User: The target is thioredoxin from Megasphaera.

Target sequence: MEYKFTSDNFQQEVLESKEPVMIDFYADWCGPCQMMGPVVANFAEEYAGKVKIGKVNTDAEPQLAKDYQVMSIPNFVFIKDGKVVDQAIGAVSADALKEKLDALL

Starting nanobody, numbered sequentially along its chain: EVQLVESGGGLVQAGGSLRLFCAASGFTDDKHDDAWLRQAPGKRREWVALIDEYGRTRYAKSVKDRFTISRDNAKNTVSLQMNSLKPEDTAIYFCAKAAKLPFYYKVSWGQGTQVTVSS

The predicted pose of the binder on its target:
């Protein structure tokens, strides 16, 4: 299940998560971000119970984007115990994203 | 450095019209998309209009057929014509410009201009 992360739920769903988290920073009008949508949705199903996968709309959440120094999108931020442990910038391959997800486990 | 400056905001009666302008400087890349976003009081910022590098347009459902985005590459400006304005259109309006790179967007935003629609 793919999560929607906002400033309202970020503390509980991301920072306090017992599972590792992958955040997909995106915007609705961003073409490369839309290309990644199906890939991220499939991983959200595959990694259910292992990695919490969700997305942040950078238009709606400019402070969250700033807090994680997101200057280009799509931007995938990997978090373990509330701390950033890895990042992937751009519409990377599914294999590249899978490699980083597996490294969280 | 890309700088975006919005203008044309103000107070207007419901049913009226306004035209917003966005002037860009420091941007030299022909491959870009332009957008307008807005932030209503107590709401999160949302996109409302897009014009892509080929001139194709897309609109949020709430503004479709009332708002028109246009681009003048010679003047390096983007505009938003807003017709049939409603009180719920009251917001700070931001323009945004994205450089299109092979696998990602690099986005710049303006500072915003206030639009107030009185009932």
């Amino acid at each position: 299940m793919e999560y929607k992360f906002t400033s309202d739920n970020f503390q509980q769903e991301v920072l306090e998560s017992k599972e590792p988290v992958m955040i997909d920073f995106y915007a609705d009008w961003c073409g490369p971000c839309q290309m990644m949508g199906p890939v991220v949705a499939n991983f959200a199903e595959e990694y259910a119970g292992k990695v919490k996968i969700g997305k942040v709309n950078t238009d709606a959440e400019p402070q969250l984007a700033k807090d994680y120094q997101v200057m280009s999108i799509p931007n995938f931020v990997f978090i373990k115990d509330g701390k950033v442990v890895d990042q992937a910038i751009g519409a990377v391959s599914a294999d590249a994203l899978k490699e980083k997800l597996d490294a969280l486990l | 450095e890309v700088q975006l400056v919005e203008s044309g905001g103000g107070l207007v009666q419901a049913g009226g019209s306004l035209r917003l302008f966005c002037a860009a400087s420091g941007f030299t890349d022909d491959k870009h998309d332009d957008a307008w976003l807005r932030q209503a009081p107590g709401k999160r910022r949302e996109w409302v209009a897009l014009i892509d590098e080929y001139g194709r347009t897309r609109y949020a459902k709430s503004v479709k057929d009332r708002f028109t985005i246009s681009r003048d590459n010679a003047k390096n400006t983007v505009s938003l014509q807003m017709n049939s304005l409603k009180p719920e259109d009251t917001a700070i309006y931001f323009c945004a410009k994205a450089a299109k790179l092979p696998f990602y967007y690099k986005v710049s935003w303006g500072q915003g201009t206030q639009v107030t629609v009185s009932s």

Advisor: All structures and binding changes here are computed predictions, not measurements.

User: The first step makes Y104->F and Y105->S in the binder's CDR3. Y104 rests against target S72, while Y105 touches target W29, C30, P32 and I73 and hydrogen-bonds to the backbones of W29 and I73. True or false: these mutations strengthen binding.

Advisor: False; predicted binding gets weaker, so the starting design remains the running best. The variant has no reliable placement on the target. Serine probably leaves a gap where the ring lay, but the lost hydroxyl at 104 could also matter.

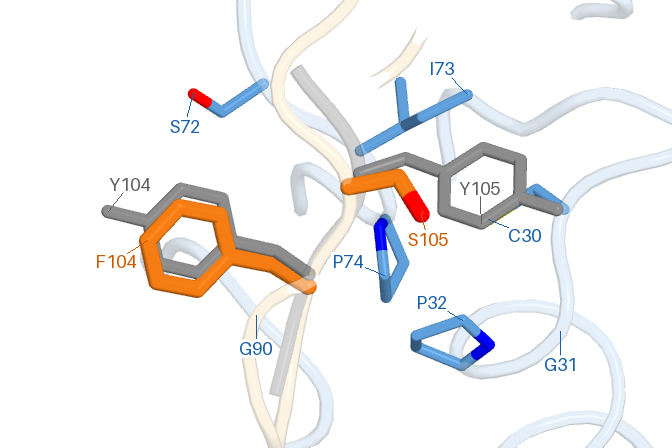
Y105->S and Y104->F, with old side chains gray, new ones orange, and target C30, G31, P32, S72, I73, P74 and G90 blue. Here and below, any dashes link polar atoms that lie close in one sampled model; a bond that most other predictions lack is treated as absent in the text.

User: Binder K100, in CDR3, has no lasting contact with the target. Does K100->H reduce affinity?

Advisor: No, it raises predicted affinity, and H100 joins the running best. Histidine makes no lasting contact either, but other contacts shift. Binder V107 gains a backbone hydrogen bond with target M71, and framework R44 and R45 reach target T6 and P62. Binder R45 and Y105 lose their hydrogen bonds to target A60 and W29. The benefit may be indirect, through loop shape or charge.

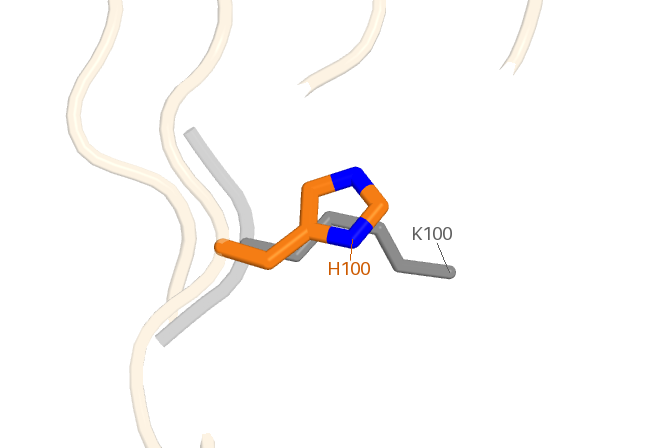
K100->H, with no target residue near enough to draw.

User: Binder K31, in CDR1, makes no stable contact, while F103, in CDR3, touches target A91 and shares a backbone hydrogen bond with it. Should I expect K31->R with F103->N to leave binding intact, or change it?

Advisor: Expect it to stay about the same; neither mutation is kept. N103 retains the hydrogen bond and lies against target G90 as well as A91. A bond between backbones needs no particular side chain, which may be why the ring is dispensable.

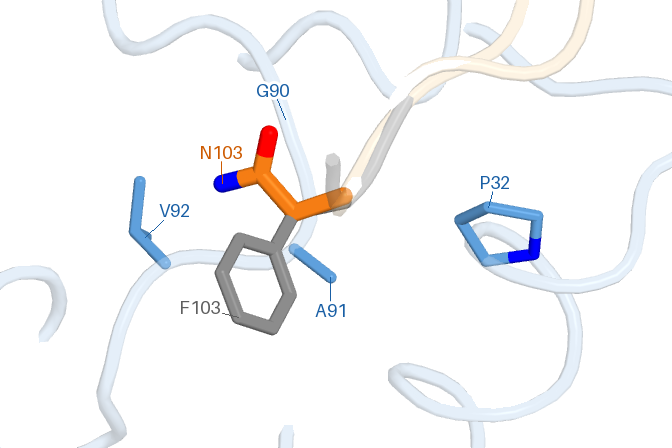
F103->N beside target P32, G90, A91 and V92.

User: Binder A98, in CDR3, sits against target W29. Claim: the A98->D variant is a better binder than the running best. Agree or disagree?

Advisor: Disagree; it is predicted to bind far worse, and A98 stays. No dependable bound arrangement emerges. A methyl group suits tryptophan's largely nonpolar ring, whereas aspartate would probably have to shed water and bury its charge there.

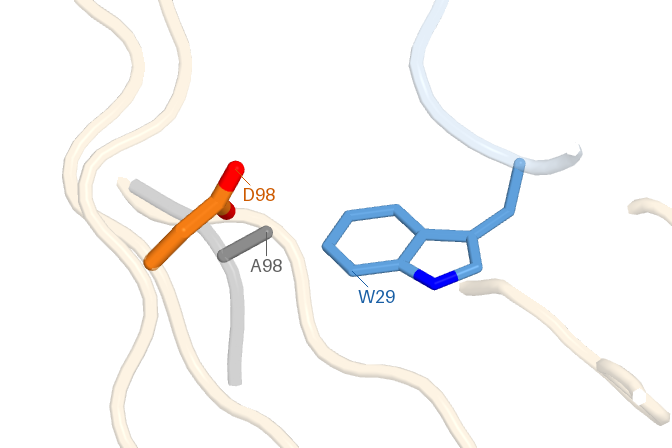
A98->D beside target W29.

User: Binder A35, in CDR1, touches target W29. Binder Y105 lies against target C30 and P32 and pairs with the backbone of I73. Is this binder improved by A35->L with Y105->E?

Advisor: It appears not; computed binding hardly changes, and the running best stands. L35 still touches W29, but E105 has no persistent contact, and binder D33 loses touch with W29. The larger leucine might make up for these losses, though the two effects cannot be separated.

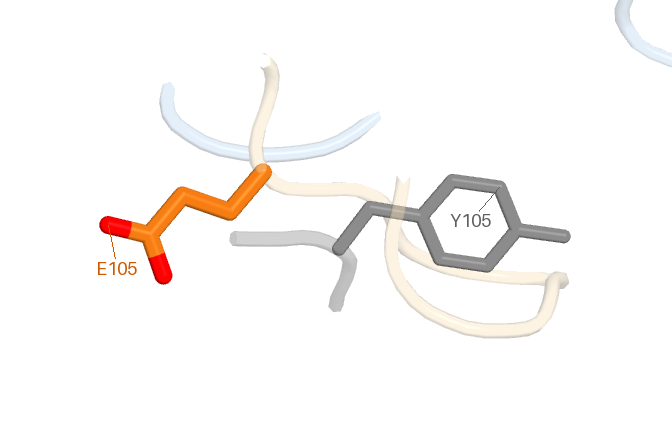
Y105->E, with the old binder laid onto the new pose and no target residue near enough to draw.

User: In the binder's CDR3, F103 contacts target A91, and K106 only grazes target M71 and S72. True or false: F103->N with K106->R strengthens binding.

Advisor: True, modelled binding improves, and both mutations carry forward. N103 again adds target G90 and keeps the backbone bond to A91, while R106 remains at the fringe. Since F103->N brings no gain alongside K31->R, the arginine at 106 may contribute, but its contacts do not show how.

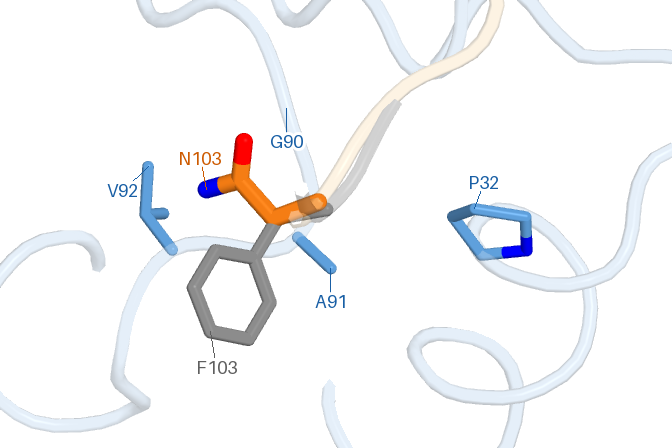
F103->N with target P32, G90, A91 and V92.

User: Binder A98 touches target W29, and binder N103 meets target G90 and A91. Does A98->F with N103->Y reduce affinity?

Advisor: Yes, predicted affinity falls sharply, and both are discarded. The variant cannot be placed with confidence. Position 103 has already accommodated an aromatic ring, so the likelier cause is phenylalanine crowding W29 from position 98, although this step does not isolate it.

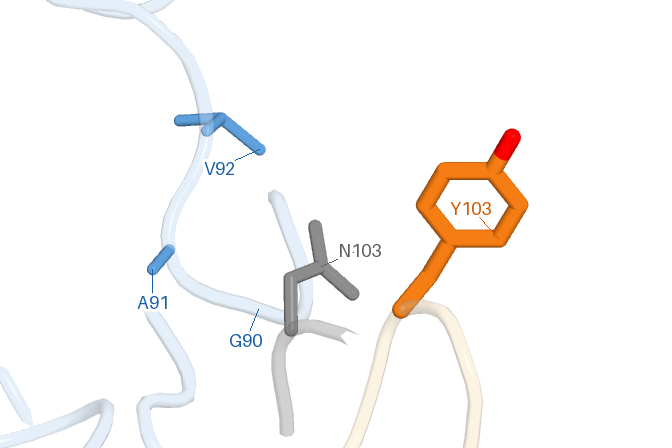
N103->Y near target G90, A91 and V92, with the variant laid onto the earlier design's pose.

User: The running best now carries N103 and R106, with A98 still against target W29. Should I expect A98->D to leave binding intact here, or change it?

Advisor: Expect a large change for the worse, so alanine is retained. Once more there is no trustworthy model of the complex. The repeat suggests a local mismatch between carboxylate and tryptophan that the other CDR3 changes cannot relieve.

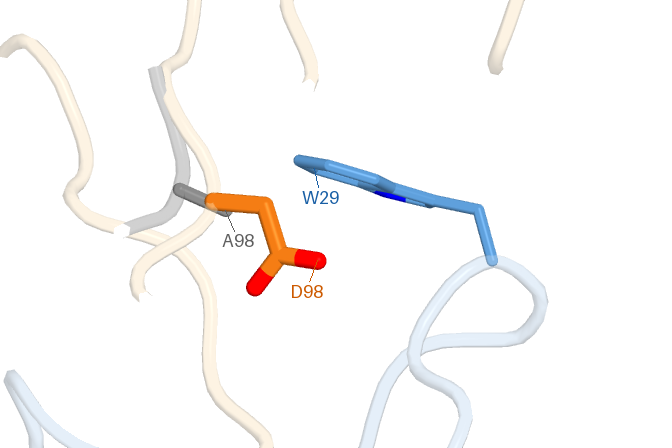
A98->D near target W29, with the variant laid onto the earlier design's pose.

User: Binder A98 and V107, both in CDR3, touch target W29. V107 also meets target I73 and bonds to the backbone of M71. Claim: A98->V with V107->L binds better than the running best. Agree or disagree?

Advisor: Disagree; computed binding is much weaker, and neither is adopted. No convincing pose is found. Both mutations add nonpolar bulk, so crowding near W29 is plausible. Every variant that replaces A98 fares badly, which points toward that position without clearing L107.

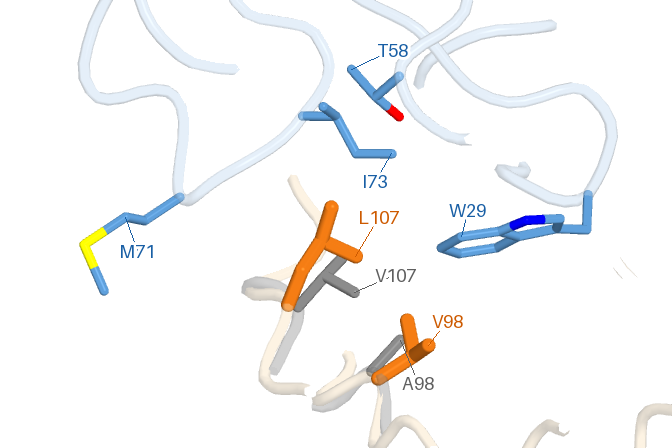
V107->L and A98->V among target W29, T58, M71 and I73.

User: Binder L50, in CDR2, leans on target W29, and binder V107 contacts target W29, M71 and I73. Is this binder improved by L50->I with V107->I?

Advisor: It appears so, by a large predicted margin, and both enter the running best. I50 still touches W29. I107 keeps the I73 contact and M71 backbone bond but no longer rests on W29. Isoleucine branches nearer the backbone than leucine and is a carbon larger than valine, so a better nonpolar fit is plausible. This step alone cannot credit either mutation.

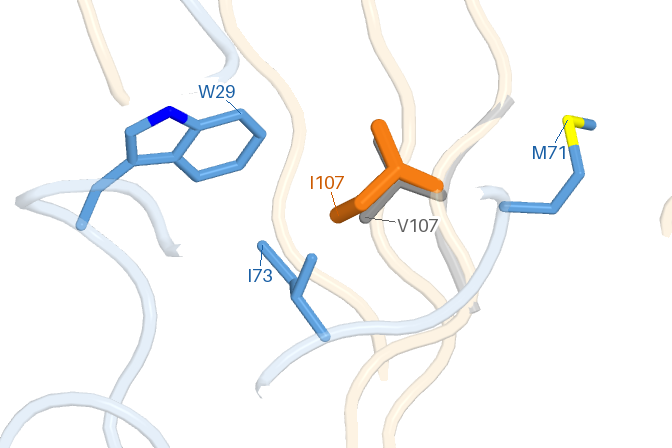
V107->I beside target W29, M71 and I73.

User: Binder A35 touches target W29, and binder N103 lies on target G90 and A91. True or false: A35->R with N103->H strengthens binding.

Advisor: False; predicted binding gets far weaker, and the pair is dropped. R35 keeps touching W29 and forms a salt bridge with target D59, but H103 retains only the backbone bond to A91. Binder D33 loses W29, and binder R44 no longer nestles against target A60 and E61. The salt bridge may not repay the cost of fitting a long, charged side chain beside W29, though the losses at 103 could also be responsible.

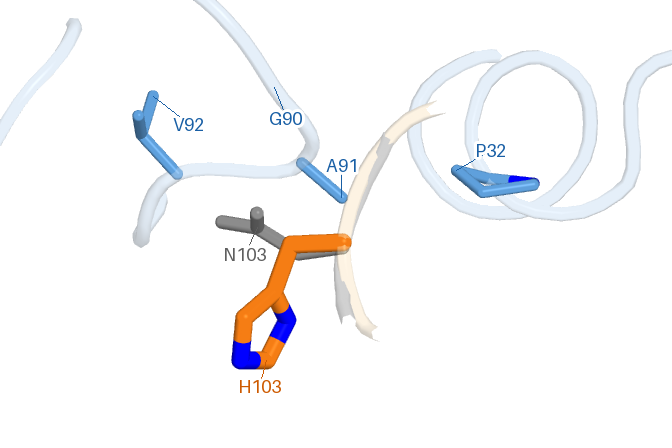
N103->H beside target P32, G90, A91 and V92.

User: Binder I107 touches target I73 and hydrogen-bonds to the M71 backbone. Does I107->F reduce affinity?

Advisor: No, it leaves modelled affinity about where it is, so I107 stays. F107 preserves both interactions and also reaches target W29. The position seems to have room for a larger nonpolar group, but the extra contact brings no evident benefit.

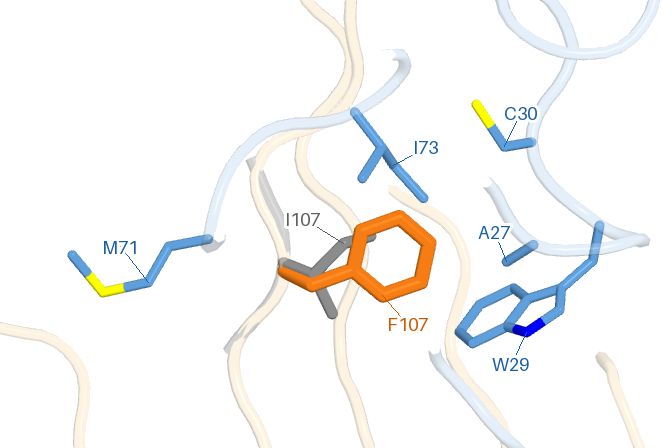
I107->F among target A27, W29, C30, M71 and I73.

User: Binder Y105 covers target C30 and P32 and bonds to the I73 backbone, while binder I107 engages target M71 and I73. Should I expect Y105->H with I107->V to leave binding intact, or change it?

Advisor: The prediction leaves it essentially intact, and the running best is unchanged. Both new residues keep those contacts, and binder W109 picks up target T58. Histidine's flat ring can probably stand in for tyrosine's. The tolerance of valine hints that position 50 matters more in the earlier isoleucine pair.

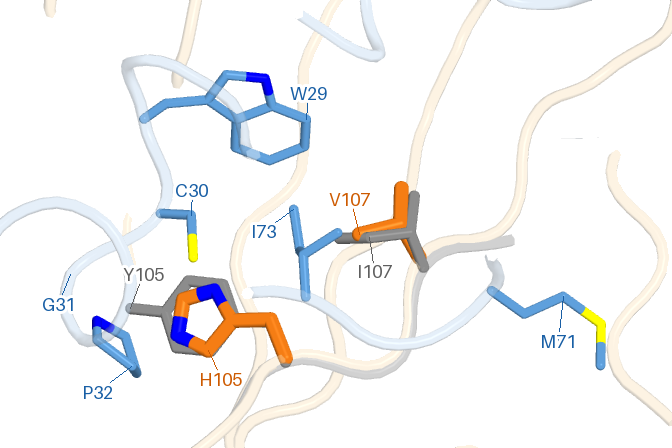
Y105->H and I107->V among target W29, C30, G31, P32, M71 and I73.

User: Binder I50 touches target W29, while binder H100 has no stable target contact. Claim: the variant with I50->L and H100->K binds better than the running best. Agree or disagree?

Advisor: Disagree; it is predicted to bind far worse, so I50 and H100 remain. L50 still meets W29, and K100 has no stable contact. Binder I107 gains W29, while binder N103 loses target G90. Leucine may fit the tryptophan less well, but either reversal could account for the drop.

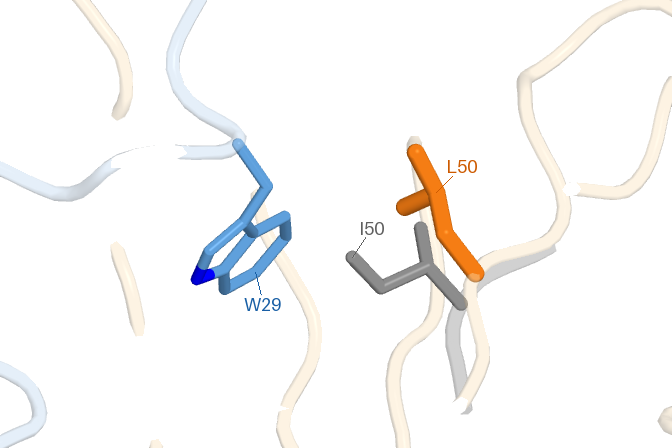
I50->L beside target W29.

User: Is this binder improved by H100->K alone, at that CDR3 position with no lasting target contact?

Advisor: It appears not; predicted binding worsens, and H100 is kept. Lysine again makes no lasting contact and binder I107 gains target W29, so the contacts do not explain the loss. The drop is smaller than with I50->L included, which supports a separate contribution from I50.

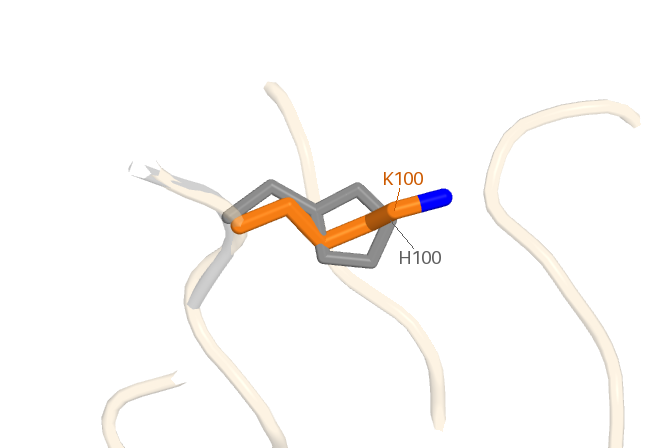
H100->K, with no target residue close enough to show.

User: Binder K31, in CDR1, has no persistent partner on the target. True or false: K31->R alone strengthens binding.

Advisor: False; computed binding is essentially unchanged, and K31 stays. Arginine finds no partner either, consistent with swapping like charges outside the interface. It therefore probably masks nothing in its earlier pairing with F103->N, which adds to the case for a role for K106->R.

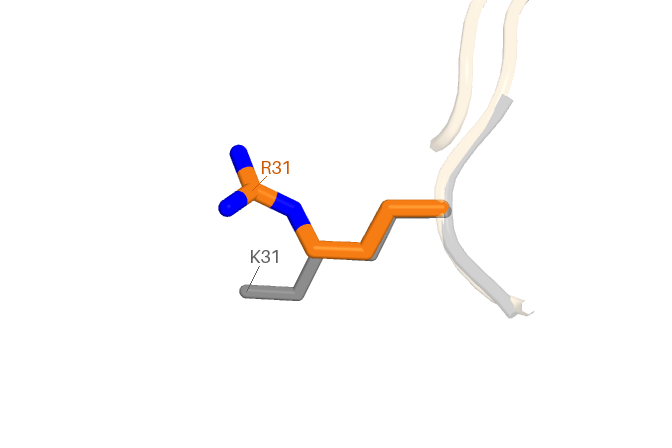
K31->R, with no target residue close enough to show.

User: Which design is best overall, and what does this target want from a binder?

Advisor: The best design carries L50->I, K100->H, F103->N, K106->R and V107->I. It is predicted to bind far better than the start, with a confidently modelled interface.

Final sequence: EVQLVESGGGLVQAGGSLRLFCAASGFTDDKHDDAWLRQAPGKRREWVAIIDEYGRTRYAKSVKDRFTISRDNAKNTVSLQMNSLKPEDTAIYFCAKAAHLPNYYRISWGQGTQVTVSS

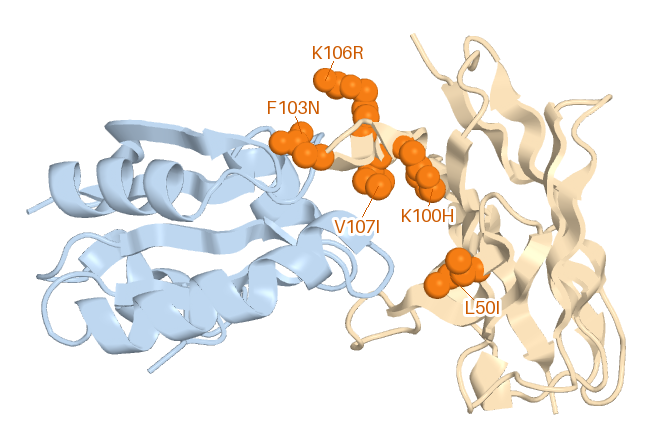
The final complex, with the target pale blue, the binder pale orange, and side chains that differ from the start as orange spheres.

The predictions favor a close, mostly nonpolar fit around target W29, supplied by binder D33, A35, I50, A96 and A98. Isoleucine is preferred over leucine at 50, and alanine over everything else tried at 98.

Binder positions 103, 105 and 107 form backbone hydrogen bonds with target A91, I73 and M71, respectively, and their side chains have more latitude. Asparagine or phenylalanine serves at 103, a tyrosine or histidine ring at 105 covers target C30 and P32, and isoleucine, valine or phenylalanine fits at 107. Histidine at 100, and possibly arginine at 106, help in ways the contacts leave unexplained.

In the framework, R44 forms salt bridges with target D8 and E61, while L37 and R45 engage target D59, though no step tests these positions.

The predictions argue against charge or added bulk at binder position 98 and, less certainly, against arginine at 35 or serine at 105, each seen only alongside another mutation. Above all, they favor preserving the fit around W29 over simply adding contacts.